Researcher: The target is a redoxin domain-containing protein from Oceanospirillales.

Target sequence: MVITYAGSGQSPILDHAFRLSSNNEPLTLRDHFKGHVILMTLLEPEANQEQLEALKQMFLRYRLRHFTVVGIHPETVQVTSNVSFPLLKLPTDSDHEHFQMLTGLAGPSGMTVCLVNRRGHQAAVFPDDPVPGNSKFMQKLEMLLAEHR

The starting binder has 65 residues: MKTAKERYGKYGVKDYDKEYNYIKKRVPKVDESQFYFALKYNGNYEPEERFKKVLEYFEEIKKAQ

Computed backbone of the complex, before any changes:
Amino acid sequence: MVITYAGSGQSPILDHAFRLSSNNEPLTLRDHFKGHVILMTLLEPEANQEQLEALKQMFLRYRLRHFTVVGIHPETVQVTSNVSFPLLKLPTDSDHEHFQMLTGLAGPSGMTVCLVNRRGHQAAVFPDDPVPGNSKFMQKLEMLLAEHR
Amino acid sequence: MKTAKERYGKYGVKDYDKEYNYIKKRVPKVDESQFYFALKYNGNYEPEERFKKVLEYFEEIKKAQ
């Protein structure tokens, strides 16, 4: 049995500065999702609505196992879909480019998904959606969810 | 580090224990950090409407289990 602390050491992903799209409040993932398995994806104006719905259902399904989905978008992108998961803004193009470099997330045409483990470290990148229909993705997700907080 | 209760004063929660316990009875696996985030996410609403939105959110989660 392995006991791990919910805290993580240094994590540029957890400490990156965002704002909530809903009310423009500042946020870091460390403040709210420390110890969660986090699915991150970059959203663009032409985001696939079927994929957004799939992410919504996965978020709702696994939320109580300390799983969080975050949809990340530039300030200039308006996301109008009724997703239940948090939407986070990147305030500048420079922040957007930096965050893409940090995470390996591609633009929305591929709809790349990044999984972050409970310690705030990137554990996988899936450049070829879809999820949750991808069995390798689901296996990795379950492994990460099974890790202690 | 501030407790979830101490943070909630920022969002105008008048009876934190009452609201949290109401949701906790319906969704026993919820914890304070998830409740706090739901309050923050809906922080632009007045207190009664905010709680309504927070409750709807956790009911949606419960239905998906």

Where does it sit?

Modeller: Across target L20, L27, H32, F33 and P86, and along the target's helical stretch from K56 to R63, continuing to loop residues L64 and H66. All structures and binding changes here are computational predictions, not observations.

Researcher: What happens to binding with Y57->I, A64->E and Q65->Y in the binder?

Modeller: It likely falls sharply. Y57 in helix 4 hydrogen-bonded to target R63, A64 touched target L60, and neighbouring Q65 bonded to the target backbone. The variant has no reliable placement, and the substitutions' effects cannot be separated.

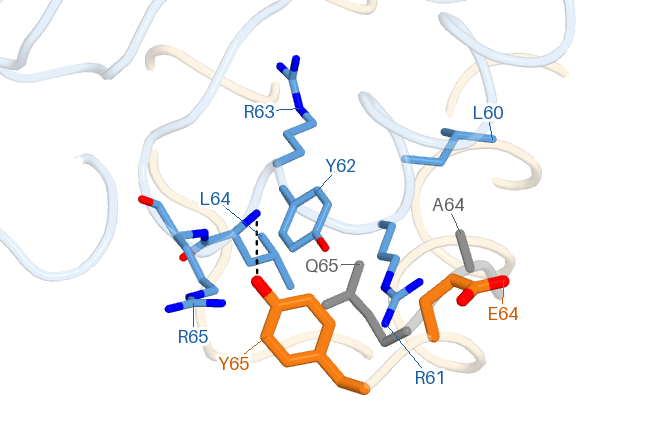
Q65->Y and A64->E near target L60, R61 and L64, with old side chains gray, new ones orange and target residues blue. These views use one predicted model apiece and draw its polar contacts as dashes; some don't hold up in repeat predictions, and the text doesn't count them.

Researcher: Is E60->D in helix 4 harmful or helpful?

Modeller: Neither; it is predicted to be roughly neutral. The shorter acid still touches target L60 but loses the salt bridge to target K56 and the hydrogen bond to target S84, suggesting these add little. The baseline keeps E60.

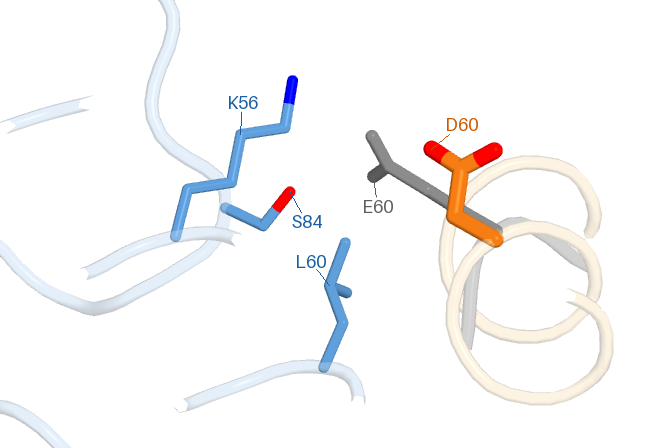
E60->D beside target K56, L60 and S84.

Researcher: Will the target be bound less tightly after K29->R, D31->Y and A64->F?

Modeller: Yes, much less tightly, by prediction. Binder loop residues K29 and D31 met target L64 and H66, respectively. The larger side chains may fit poorly, but with no dependable pose the cause is unclear.

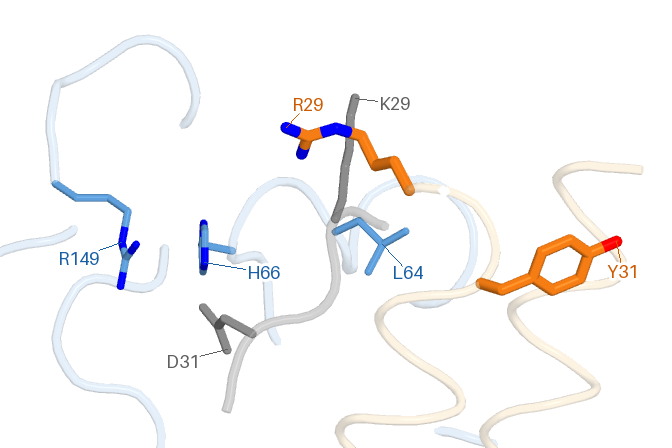
D31->Y and K29->R near target L64, H66 and R149, with the variant overlaid on the earlier pose.

Researcher: Would F37->Q in helix 3 make a stronger or weaker binder?

Modeller: Far weaker, in the model. The ring nestled among target L20, L27, H32, F33 and P86. Glutamine hydrogen-bonds to the target's H32 backbone and R63 but leaves the leucines and proline. Polar bonds apparently cannot replace that hydrophobic burial.

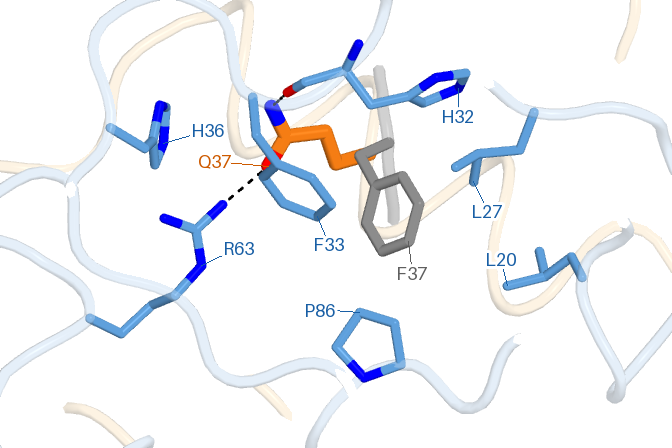
F37->Q among target L20, L27, H32, F33 and P86.

Researcher: Is K40->F, also in helix 3, likely to strengthen binding?

Modeller: Yes, likely. Phenylalanine gives up lysine's hydrogen bonds to target P26 and H32, keeps touching L20 and H32, and adds E25 and L27. A ring probably suits this partly nonpolar surface better, though contacts also shift elsewhere. This becomes the baseline.

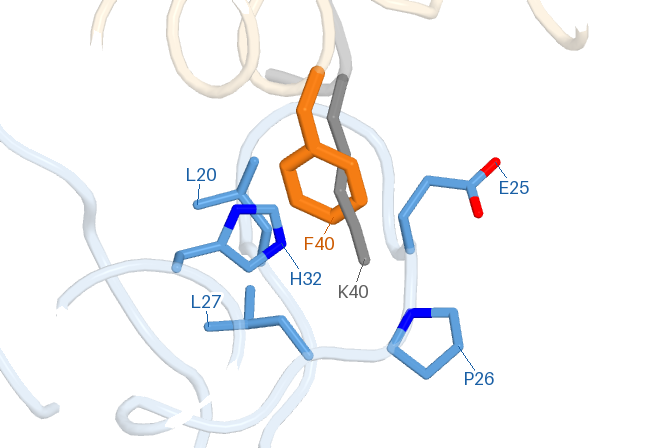
K40->F beside target L20, E25, L27 and H32.

Researcher: What does G43->K, in the following loop, do to binding?

Modeller: It likely stays put. Glycine only grazed target N23, whereas lysine forms a salt bridge with target E25. Salt bridges from binder R7 and D31 disappear, perhaps offsetting it. G43 stays.

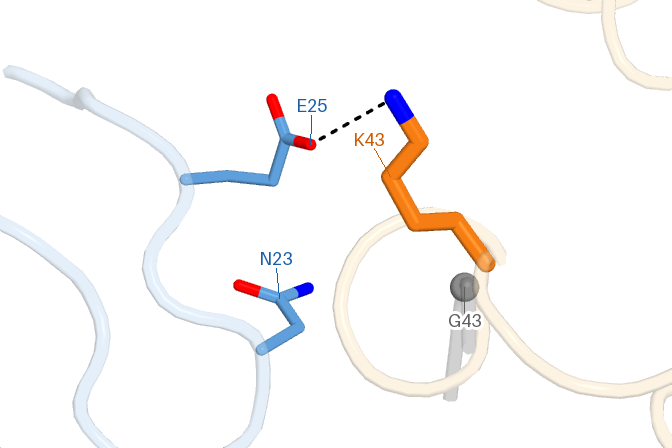
G43->K near target N23 and E25.

Researcher: Does A64->V harm or help the complex?

Modeller: Neither, by prediction. Valine rests against target L60 as alanine did, so a little more nonpolar bulk seems tolerated but unrewarded. The baseline retains alanine.

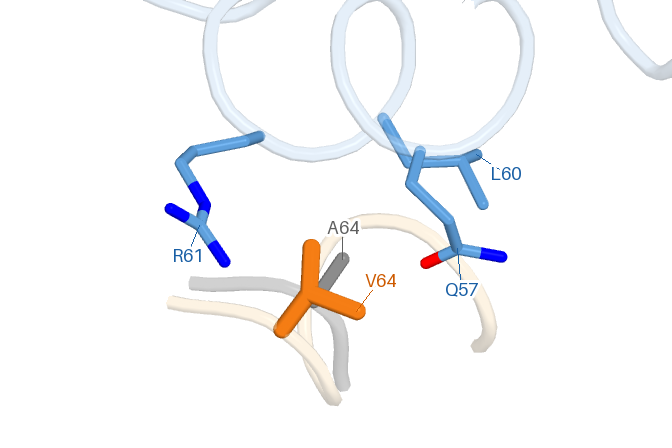
A64->V near target Q57, L60 and R61.

Researcher: Is the target held less tightly after R26->K, F37->W and Y41->M?

Modeller: No, more tightly, according to the model. Position 26 in helix 2 has no lasting target contact either way. In the baseline, F37 touches only target H32, F33 and P86; the larger tryptophan also reaches L20 and L27. M41 trades tyrosine's contact with target L20 for a backbone hydrogen bond to target S22. Fuller coverage by W37 is a plausible reason, but no variant isolates it. All three enter the baseline.

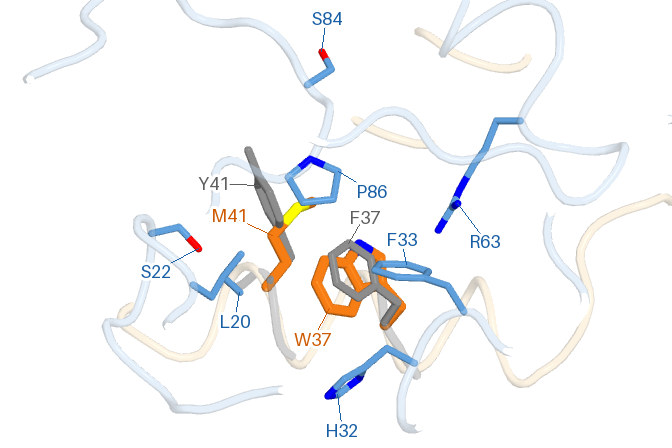
F37->W and Y41->M near target L20, S22, H32, F33 and P86.

Researcher: Would you call the binder stronger or weaker with I61->E in helix 4?

Modeller: Much weaker, as predicted. Isoleucine lay against target R63 and L64, whereas glutamate only brushes L60, R61 and R63. Binder V27 and Q34 also lose target L64, suggesting I61 supports a shared hydrophobic cluster.

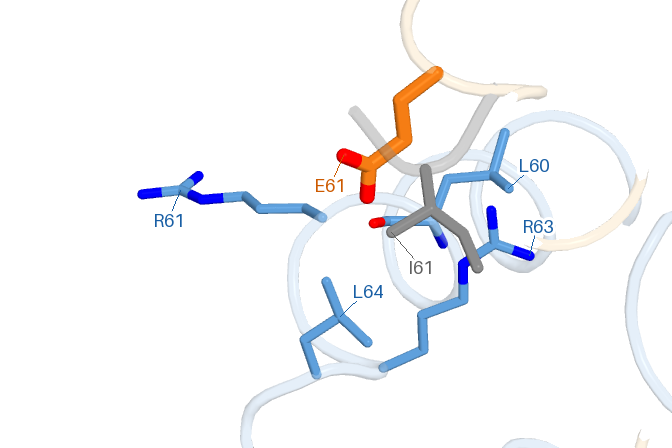
I61->E near target L60, R61, R63 and L64.

Researcher: Are V27->A, Q34->N and F40->M likely to strengthen binding?

Modeller: No, they probably weaken it greatly. The shorter side chains at loop position 27 and helix 3 position 34 both lose target L64, though N34 still hydrogen-bonds to target R63. M40 reaches target L27 but loses L20. Any of these losses could contribute.

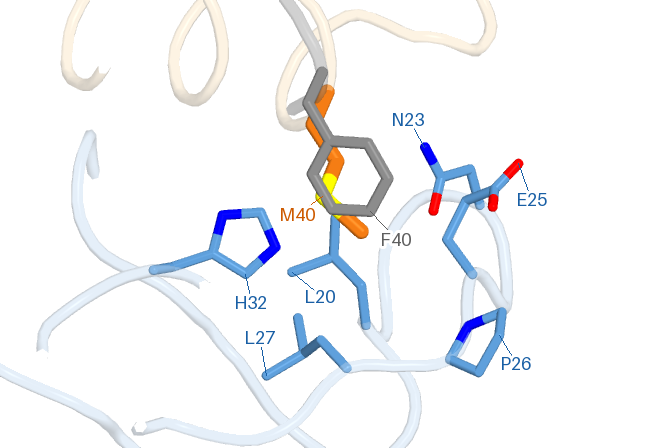
F40->M near target L20, E25, L27 and H32.

Researcher: What happens to binding with M1->W, Y8->V and A64->L?

Modeller: It likely goes down. The terminal W1 only skims target D31, and leucine touches target L60 as alanine did. In helix 1, valine loses Y8's hydrogen bond and ring contact with target H32, a possible cause that is not tested alone.

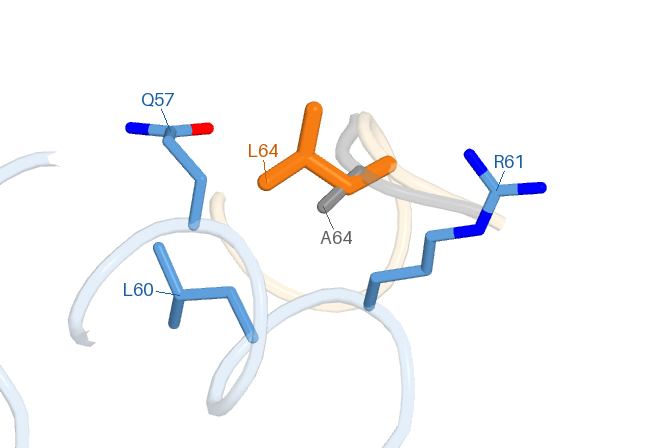
A64->L beside target Q57, L60 and R61.

Researcher: Are K29->Y, D31->R and A64->L harmful or helpful together?

Modeller: Very harmful, by prediction. Binder R31 keeps a hydrogen bond to target H66 and adds one to the target's L64 backbone, while the new leucine spreads across target Q57, L60 and R61. However, binder positions 27, 29 and 34 all lose hold of target L64, which may outweigh the gains.

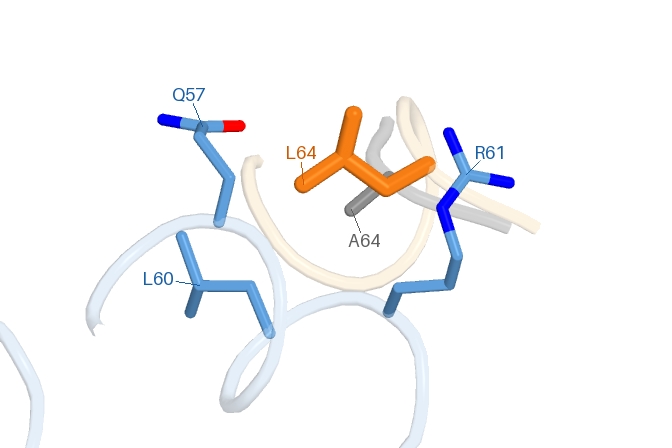
A64->L alongside target Q57, L60 and R61.

Researcher: Will the target be bound less tightly after A64->D alone?

Modeller: Yes, the model expects much looser binding. Aspartate still touches target L60, and binder Q34 and M41 lose contacts. Since valine was tolerated, the likely cost is placing a charge, which prefers water, against leucine.

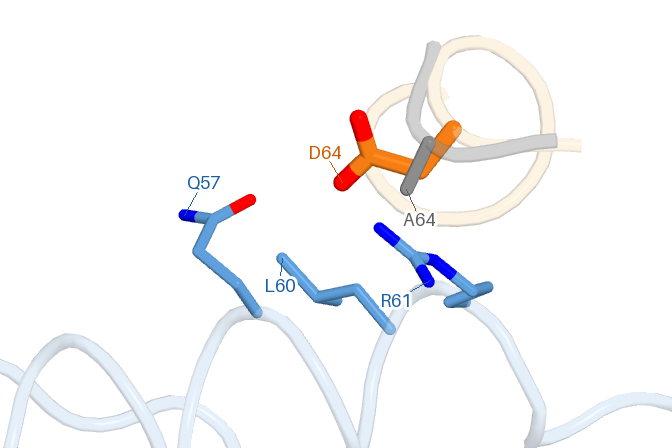
A64->D next to target Q57, L60 and R61.

Researcher: Would I61->D give a stronger or weaker binder?

Modeller: Far weaker, in the prediction. Aspartate forms a salt bridge with target R63 but gives up isoleucine's snug fit against R63 and L64. As with glutamate, an acid seems a poor replacement for nonpolar bulk here.

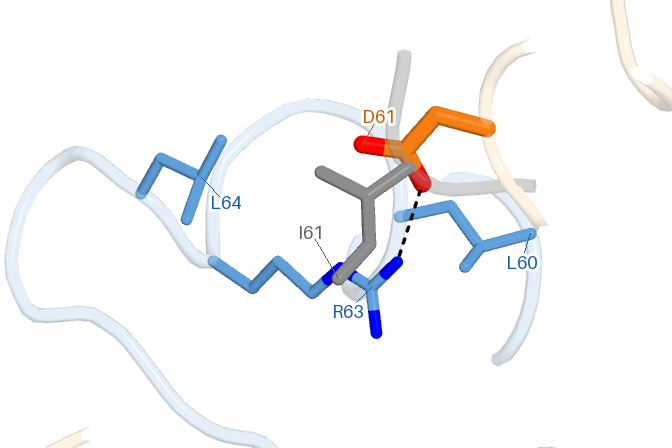
I61->D near target L60, R63 and L64.

Researcher: Are Y57->R, E60->H and A64->G likely to strengthen binding?

Modeller: No, they probably weaken it severely. These helix 4 positions touched target F59, R63, K56 and L60, and the variant cannot be placed with confidence. Arginine could repel target R63 and glycine could loosen the helix, but both are conjecture.

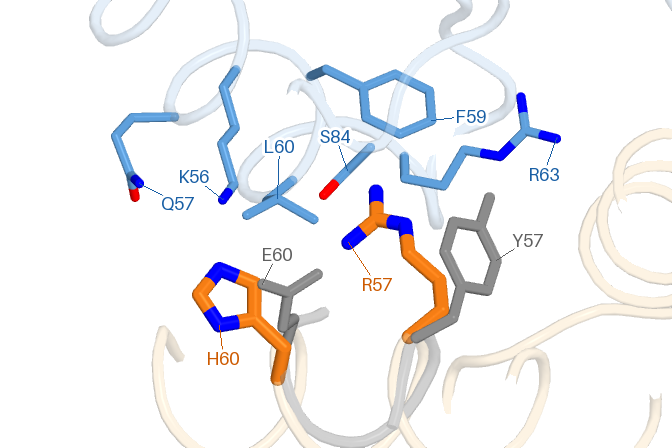
Y57->R and E60->H near target K56, F59, L60 and R63, with the variant overlaid on the earlier pose.

Researcher: What happens to binding with Y8->P, V30->I and Y57->M?

Modeller: It likely drops. Proline loses target H32 and may disturb helix 1. Loop position 30 only grazes target L64 either way. Methionine loses tyrosine's contact with target F59 and its hydrogen bond to R63, merely brushing S84. Either tyrosine could matter.

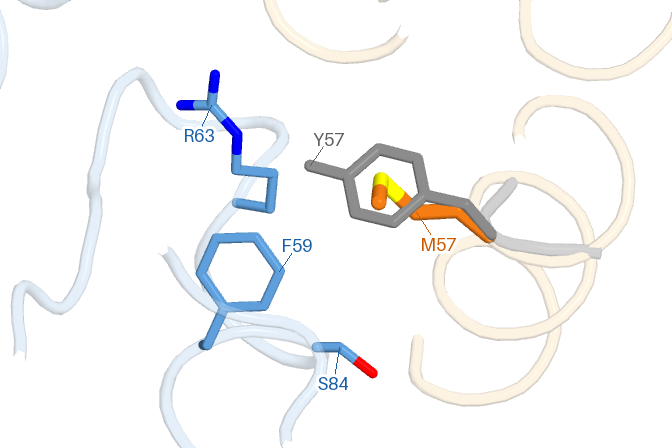
Y57->M near target F59, R63 and S84.

Researcher: Which design is best overall?

Modeller: The baseline carrying K40->F, R26->K, F37->W and Y41->M. It is predicted to bind far better than the start, with a confidently modelled interface.

Final sequence: MKTAKERYGKYGVKDYDKEYNYIKKKVPKVDESQFYWALFMNGNYEPEERFKKVLEYFEEIKKAQ

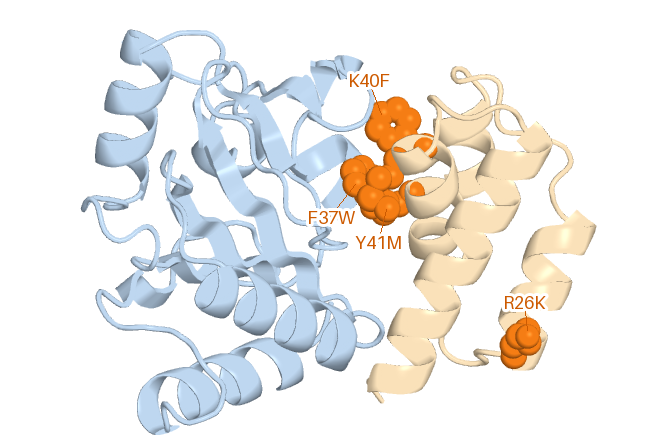
The final complex, with the target pale blue, the binder pale orange and side chains that differ from the start as orange spheres.

Researcher: What does this target want from a binder?

Modeller: The predictions favor aromatic rings at binder positions 37 and 40, covering the patch around target L20, L27 and H32. They also favor hydrophobic I61 against target R63 and L64, and a small nonpolar residue at binder position 64 against target L60.

Binder V27, K29 and Q34 around target L64, Y8 against target H32, and Y57 against target F59 and R63 look worth keeping, though each was changed only in combination. Salt bridges from binder positions 43 and 60 make little predicted difference. Avoid glutamine at binder position 37 and acids at 61 or 64: in these models, new polar bonds do not repay lost hydrophobic contact.